# Side-chain changes in an antibody Fv against acyl carrier protein

An aspartate on a helix of the target, the acyl carrier protein of Gammaproteobacteria, distinguished this site: the starting antibody cradled it in backbone hydrogen bonds from CDR-H2. All structures and binding effects described here were computed, and none was measured.

Target sequence: MAHTKQEILDHINGVLVDLFEIEEEKLVPEAKLYDDLDIDSIDTIDLLIELKKFVGRDIDADAFIDARTIGEVADVIHKM

Starting Fv: VH: EVQLVESGGGLVQPGGSLRLSCAASGFTFSNFTMSWVRQAPGKGLEWVSLIGLTGSAIYYADSVKGRFTISRDNSKNTLYLQMNSLRAEDTAVYYCAREQRYRGGTGFDVWGQGTLVTVSS VL: DIQMTQSPSSLSASVGDRVTITCQASQDIGDRLNWYQQKPGKAPKLLIYDATSLQTGVPSRFSGSGSGTDFTFTISSLQPEDIATYYCQQNKGGTGTFGQGTKVEIK

Predicted complex (target, then binder):
């Protein structure tokens, strides 16, 4: 199922608020997951699980190897 | 304690093959991108290869493409480098290194002590 | 491969001096540049990642700046334990090309 970039961003931000308790004011596309949002390796696994549910198919974690920010994660998903 | 330990170095003739291993401990190996970096005696650092968490993303330096193969076994917490068609210029200490790139941080934050590969007639 | 040109190749300075090392990338790498310290016989140690971010446990006298193609690494007040070779490394797109290194010595 195709999603717009904005739909993808909204979903990621929702997960970050709901599961990781990230303050909504920090959720800008340029925010770095580790440096700005304190997303660690365990949080990354949980985020990938939620992204797989959203996309509706199996996603290889290596698809995100060059993604550091919310916007870059969204870009990877958008190009799928 | 987070630790990387390389092994498998030694003396080999030009045209020969060698397989390096890197044993990881003290962290969840499957959550990290891994690289090999080498350093010829008296020379600078040269990045060799990088492998993603699942082994689907793989990158090589131009100097080793077609000759070296990086792989990982997440069930054994081990990184590998298969080196074929070795040349004298491959002589170096080979380091195993861990990277956090996936999580919005980069750089090789954990290194092993290195293993020496000597390619000589 | 992206080429990294590091300058100078060596320098000698006194304890307390400000030390500056530069690194230039052959193409725009954004902020995907790291700095390492290597002492003789030891593995490298990460000091700065993503151009400006200080690695945990690294003294604040070390800093990095720049983006795009031109980057600077600074030791604000050189200490005896800072004798080492320093390397920049680009990290865009899964490759990890290093500069040739800068050897730092104490006068």
């Amino acid at each position: 199922m195709a999603h717009t970039k904005q739909e993808i961003l909204d979903h990621i931000n929702g997960v970050l608020v709901d599961l990781f308790e990230i303050e909504e004011e920090k959720l800008v596309p340029e925010a770095k997951l580790y440096d700005d949002l304190d997303i660690d390796s365990i949080d990354t696994i949980d985020l990938l699980i939620e992204l797989k549910k959203f996309v509706g198919r199996d996603i290889d974690a290596d698809a995100f190897i060059d993604a550091r920010t919310i916007g870059e994660v969204a870009d990877v998903i958008h190009k799928m | 304690e987070v630790q990387l330990v390389e092994s498998g170095g030694g003396l080999v003739q030009p045209g020969g093959s060698l397989r390096l291993s890197c044993a990881a401990s003290g962290f969840t190996f499957s959550n990290f991108t891994m690289s090999w970096v080498r350093q010829a005696p008296g020379k600078g650092l040269e990045w060799v290869s990088l492998i993603g968490l699942t082994g689907s993303a793989i990158y090589y330096a131009d100097s080793v493409k077609g000759r070296f193969t990086i792989s990982r076994d997440n069930s054994k917490n081990t990184l590998y480098l298969q080196m074929n068609s070795l040349r004298a210029e491959d002589t170096a200490v080979y380091y195993c290194a861990r990277e956090q790139r996936y999580r919005g941080g980069t750089g090789f934050d954990v290194w092993g002590q290195g293993t020496l590969v000597t390619v000589s007639s | 491969d992206i080429q990294m040109t590091q300058s100078p190749s060596s320098l000698s300075a006194s304890v307390g001096d400000r030390v500056t090392i530069t690194c230039q990338a052959s193409q725009d790498i954004g902020d995907r540049l790291n700095w390492y310290q290597q002492k003789p016989g030891k593995a490298p140690k990460l000091l700065i990642y993503d151009a400006t971010s200080l690695q945990t446990g690294v003294p604040s006298r070390f800093s990095g700046s720049g983006s795009g193609t031109d980057f600077t690494f600074t030791i604000s007040s050189l200490q005896p334990e800072d004798i080492a070779t320093y390397y920049c490394q680009q990290n865009k797109g899964g490759t990890g090309t290093f500069g040739q290194g800068t050897k730092v010595e104490i006068k």

Numbering is sequential along each chain. Antibody residues are marked heavy or light, and unmarked residues, such as that aspartate, Asp62, belong to the target. Each design was made from and compared with the working design, the best so far.

## 1. Heavy T54A/Y102R and light G93F

Heavy T54A/Y102R with light G93F was predicted to weaken binding greatly. Heavy Thr54 had hydrogen-bonded to Asp60 and Asp62, heavy Tyr102 had rested against Thr44 and Phe64, and the light Gly93 backbone had bonded to Asp66. No reliable pose emerged, so the lost hydroxyl, added charge and added bulk all remained possible causes.

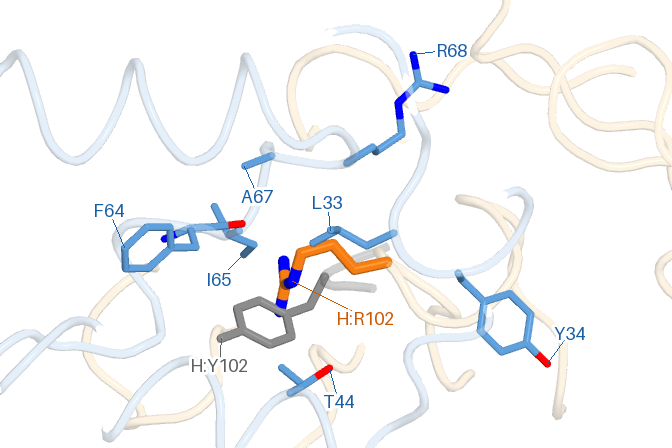
Heavy Y102R overlaid on the earlier pose near Thr44 and Phe64, with the old side chain gray, the new orange and target residues blue. Dashes in these pictures mark polar contacts in a single prediction; some don't hold up in repeat predictions, and the text doesn't count them.

## 2. Light D31Q

Light D31Q alone caused a large predicted weakening. In CDR-L1, light Asp31 had formed salt bridges with Lys32 and Arg68. The variant could not be placed confidently, but glutamine's lack of a negative charge offered a likely explanation.

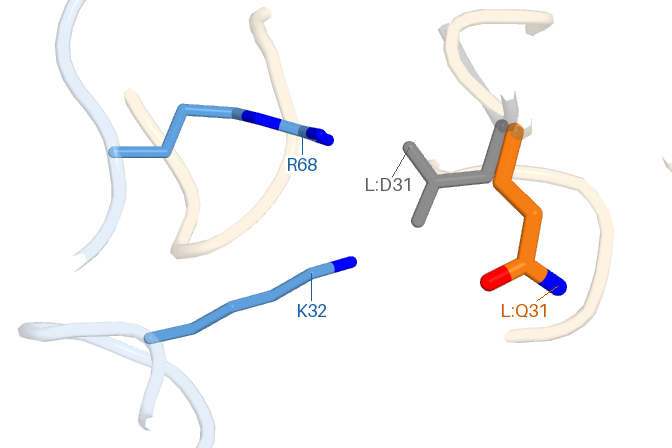
Light D31Q overlaid on the earlier pose beside Lys32 and Arg68.

## 3. Heavy G52L/S56F and light R32K

Combining heavy G52L/S56F with light R32K was predicted to weaken binding sharply, and left the pose uncertain. Heavy Gly52 had grazed Asp62 and Ile65, while heavy Ser56 had bonded to Asp60 and Asp62, so larger residues may have crowded CDR-H2. Lysine might also have failed to reproduce the salt bridges from light Arg32 to Asp66 and Glu72.

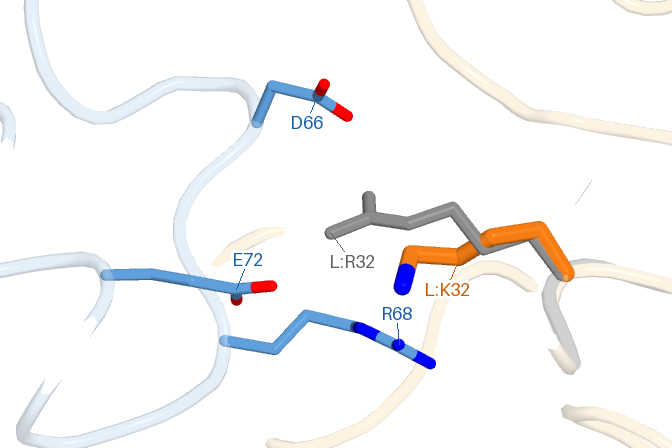
Light R32K overlaid on the earlier pose near Asp66, Arg68 and Glu72.

## 4. Heavy R103D

Heavy R103D was predicted to strengthen binding and entered the working design. In CDR-H3, the arginine had leaned on Tyr34, whereas the aspartate hydrogen-bonded to the side chain and backbone of Ser41. Those bonds, well suited to a short carboxylate, apparently outweighed the like charge of nearby Asp40. An unfavorable approach between light Asp50 and Asp35 also disappeared.

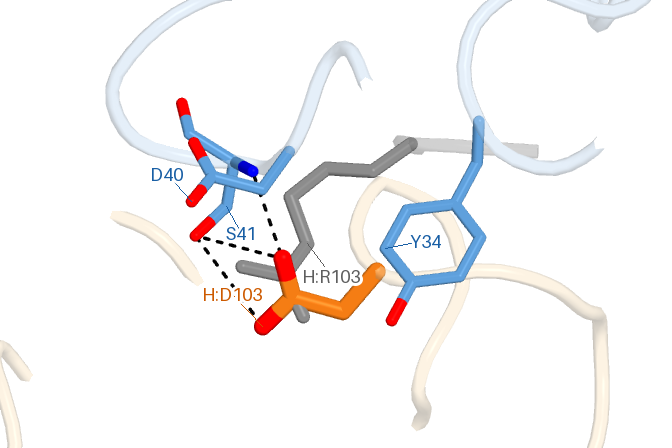
Heavy R103D near Tyr34, Asp40 and Ser41, with the old binder overlaid on the new pose.

## 5. Heavy Q100R

Heavy Q100R left predicted binding essentially unchanged and was not kept. The glutamine had made no lasting contact, and the arginine only brushed Tyr34. Gains and losses elsewhere in the interface seemed to cancel.

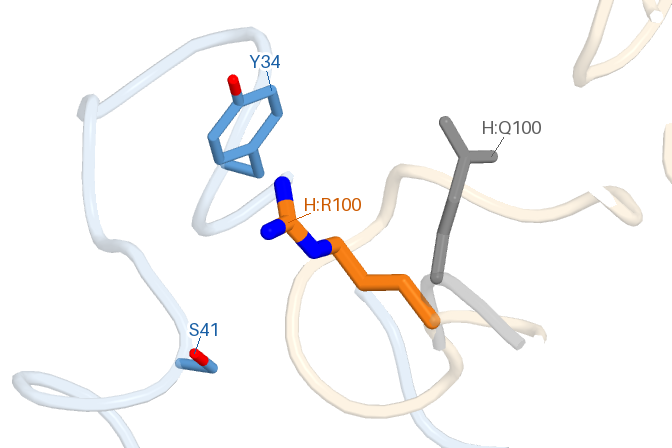
Heavy Q100R near Tyr34 and Ser41.

## 6. Heavy Q100R/R101F/Y102M

Stronger binding was predicted for heavy Q100R/R101F/Y102M, which became the working design. Heavy Arg100 now lay against Tyr34 and formed a salt bridge with Asp35. Heavy Phe101 gave up the former arginine's bonds to Ile65 and Asp66, but contacted Ala61, Asp62, Phe64 and Ile65 and bonded through its backbone to Tyr34. Heavy Met102 reached Leu33, Thr44, Leu48, Phe64 and Val73, whereas the tyrosine had engaged Ser41, Thr44 and Ala61.

Better burial of this hydrophobic patch probably offset the loss of heavy Asp103's bonds to Ser41, although no single change could be credited.

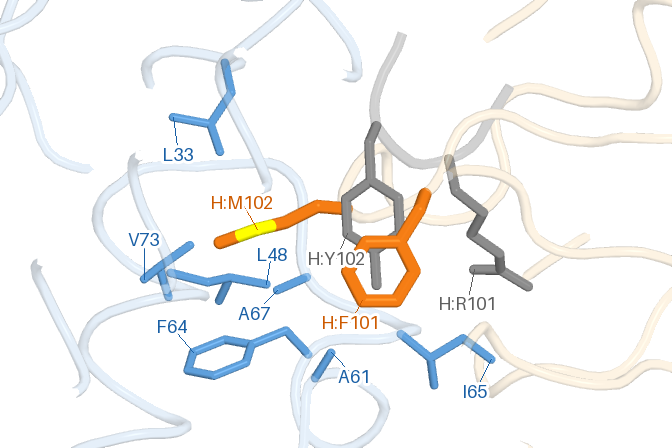
Heavy R101F/Y102M near Leu33, Leu48, Phe64 and Ile65, with the old binder overlaid on the new pose.

## 7. Light D31H

Light D31H was predicted to weaken binding. The salt bridges to Lys32 and Arg68 vanished, and histidine found no stable partner. Together with the glutamine result, this suggested that the position needed negative charge, with polarity alone being insufficient.

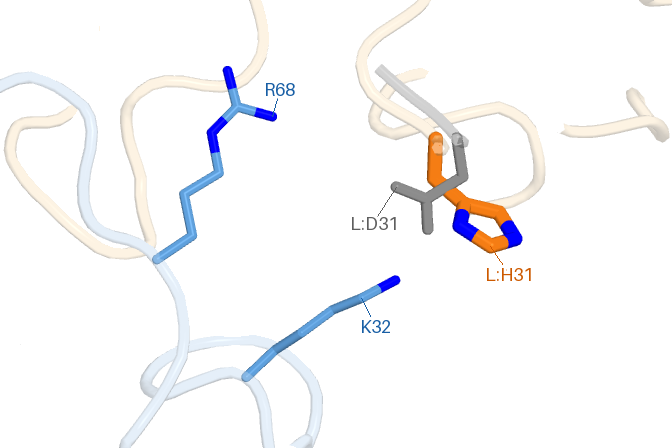
Light D31H beside Lys32 and Arg68.

## 8. Heavy T54S and light R32T/S53R

Heavy T54S with light R32T/S53R was predicted to weaken binding severely. The pose shifted: heavy Ser54 lost the threonine's bonds to Asp60 and Asp62, and light Thr32 met His78 instead of Asp66 and Glu72. Light Arg53, replacing a serine at the edge of Asp35, gained no lasting contact. Heavy Met102 also left Leu33 and Thr44, suggesting that the lost polar anchors had helped orient the Fv.

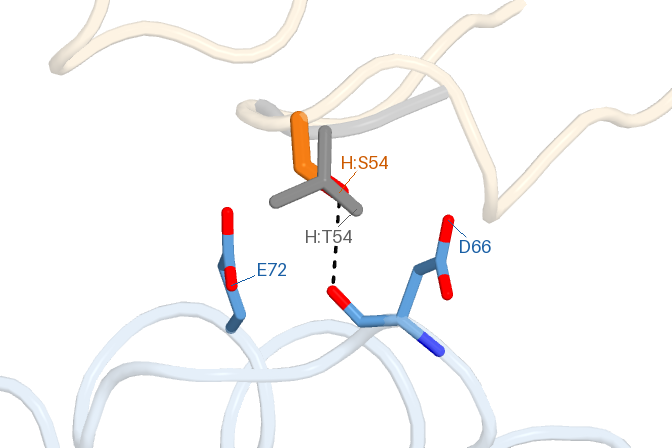
Heavy T54S near Asp66 and Glu72, with the old binder overlaid on the new pose.

## 9. Heavy E99R and light G96S

Heavy E99R with light G96S was predicted to strengthen binding, and both changes were carried forward. Neither original residue had consistently touched the target, nor did light Ser96. Heavy Arg99, however, hydrogen-bonded to the Ile65 backbone, and heavy Leu50 settled against Ile65. Replacing an acid with a hydrogen-bond donor plausibly suited this acidic target, but the changes were not tested separately.

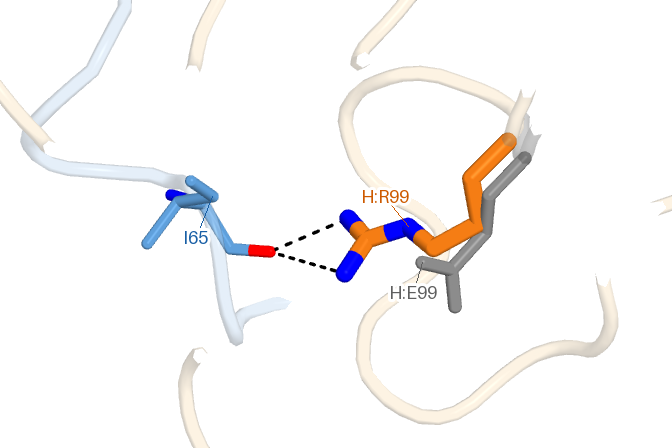
Heavy E99R beside Ile65.

## 10. Heavy T33F

Predicted binding weakened with heavy T33F. The new CDR-H1 ring kept the threonine's contact with Ile65 and added Asp62, but packing by heavy Leu50 on Ile65, heavy Thr54 on Asp60 and heavy Ser56 on Asp62 was lost. Despite gains elsewhere, its bulk may have unsettled the neighboring CDR-H2.

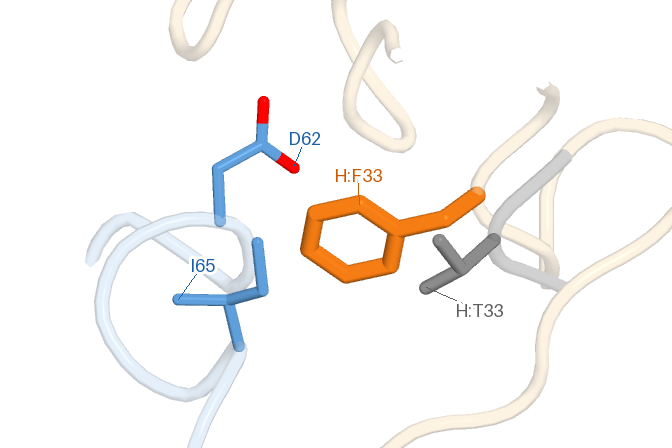
Heavy T33F near Asp62 and Ile65.

## 11. Heavy G104D and light R32Y

Much weaker binding was predicted for heavy G104D with light R32Y. Heavy Asp104 touched Tyr34 but lost the glycine's backbone bond to Ala67. Light Tyr32 still hydrogen-bonded to Glu72 and the Asp66 backbone, yet could not replace the arginine's salt bridges. Either loss could have mattered, and a new salt bridge from heavy Arg99 to Asp66 did not compensate.

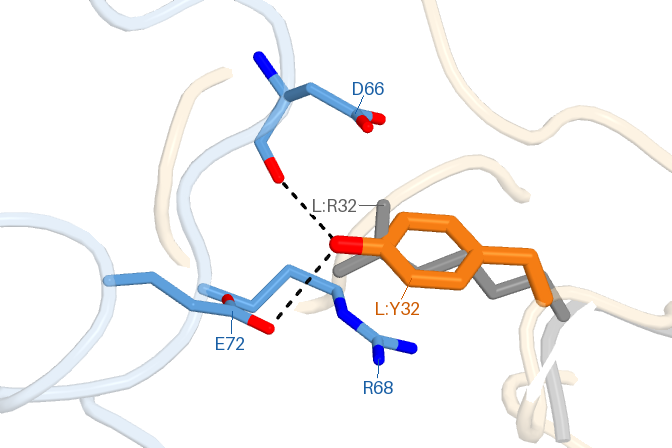
Light R32Y near Asp66, Arg68 and Glu72.

## 12. Heavy R100L/M102S

Heavy R100L/M102S was predicted to weaken binding greatly. Heavy Leu100 lost the arginine's hold on Tyr34 and Asp35. Heavy Ser102 offered only a hydrogen bond to Thr44 where methionine had nestled among Leu33, Thr44 and Phe64, probably a poor exchange on a largely nonpolar surface.

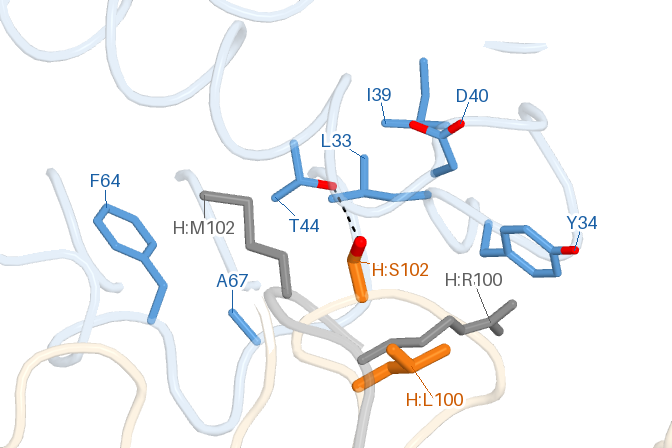
Heavy R100L/M102S near Leu33, Tyr34, Thr44 and Phe64.

## 13. Heavy N31T/D103K

With heavy N31T/D103K, binding was predicted to weaken. Heavy Thr31 preserved the contact with Ile45. Heavy Lys103 spread across Tyr34, Asp40 and Ser41, forming new hydrogen bonds but losing the aspartate's backbone bond to Ala67. That loss may have mattered, though the contacts did not clearly explain the result.

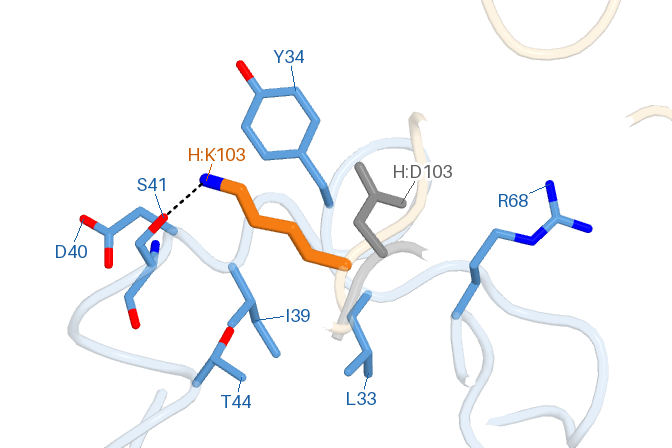
Heavy D103K near Tyr34, Asp40 and Ser41.

## 14. Heavy G52E/G55Y

Heavy G52E/G55Y produced a large predicted weakening and no trustworthy pose. Heavy Gly52 had sat beside Asp62, to which the heavy Gly55 backbone had bonded. Glutamate could have repelled that aspartate, and either side chain could have distorted a turn reliant on glycine's small size and flexibility.

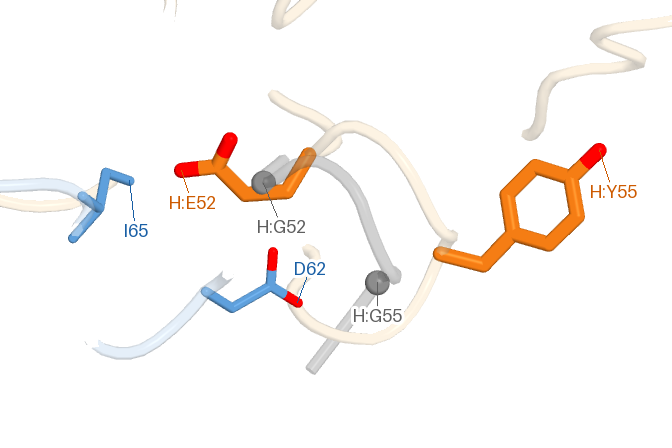
Heavy G52E/G55Y near Asp62 and Ile65.

## 15. Heavy T54E/F101L/D103N

Heavy T54E/F101L/D103N was predicted to weaken binding. Heavy Glu54 placed a like charge beside Asp60, where threonine had made a hydrogen bond. Heavy Leu101 retained Ala61 and Phe64 but lacked the ring's reach to Thr44, Ile45 and Leu48. Heavy Asn103 left Tyr34 and Ala67 for Asp40, Ser41 and Thr44. Any of these could have contributed.

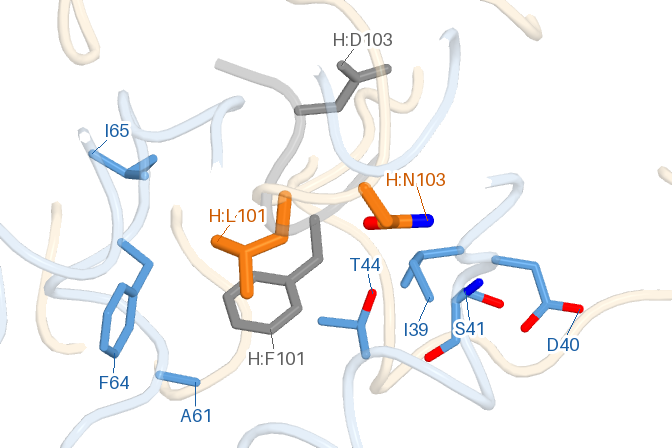
Heavy F101L/D103N near Asp40, Ser41, Ala61 and Phe64.

## 16. Heavy F101Y

Heavy F101Y made no appreciable difference to predicted binding and was not adopted. Tyrosine retained contact with Thr44, Leu48, Ala61 and Phe64 and bonded to the Ala61 backbone, while its own backbone switched from Tyr34 to Arg68. The shared aromatic ring seemed more important than the hydroxyl.

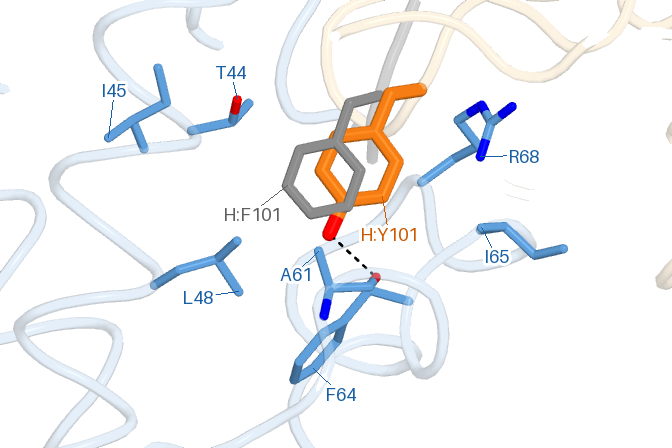
Heavy F101Y near Thr44, Leu48, Ala61 and Phe64.

## The resulting Fv and the target's preferences

Design 9 was the best overall. It carried heavy E99R/Q100R/R101F/Y102M/R103D and light G96S, and was predicted to bind far more strongly than the starting Fv, with a confidently modelled interface.

Final Fv: VH: EVQLVESGGGLVQPGGSLRLSCAASGFTFSNFTMSWVRQAPGKGLEWVSLIGLTGSAIYYADSVKGRFTISRDNSKNTLYLQMNSLRAEDTAVYYCARRRFMDGGTGFDVWGQGTLVTVSS VL: DIQMTQSPSSLSASVGDRVTITCQASQDIGDRLNWYQQKPGKAPKLLIYDATSLQTGVPSRFSGSGSGTDFTFTISSLQPEDIATYYCQQNKGGTSTFGQGTKVEIK

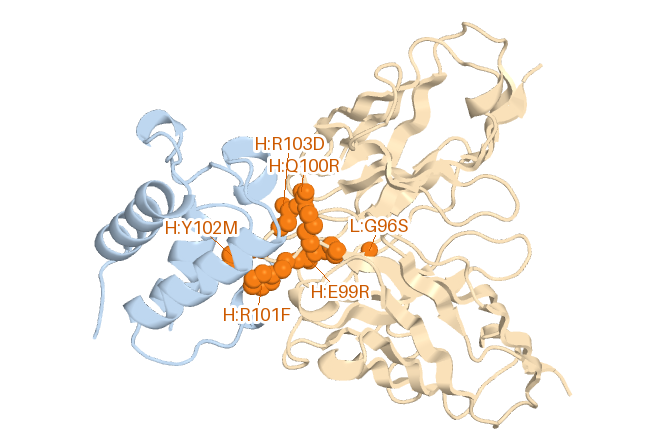
The final complex, with the target pale blue, the binder pale orange and side chains differing from the start as orange spheres.

The predictions favored a hydrophobic CDR-H3 tip against the patch around Phe64, with phenylalanine or tyrosine at heavy 101 and methionine at heavy 102. Around it they favored arginines at heavy 99 and 100, for the Ile65 backbone and Asp35, and heavy Asp103 and heavy Gly104 along the Ala67 backbone. Small CDR-H2 residues, including heavy Thr54 and heavy Ser56, held Asp60 and Asp62. Complementary charges completed the interface: light Asp31 for Lys32 and Arg68, and light Arg32 for Asp66 and Glu72.

Although many of these preferences rested on combined changes, the predictions argued against adding bulk or acid near Asp62, neutralizing those light-chain charges, or placing a small polar residue on the hydrophobic patch.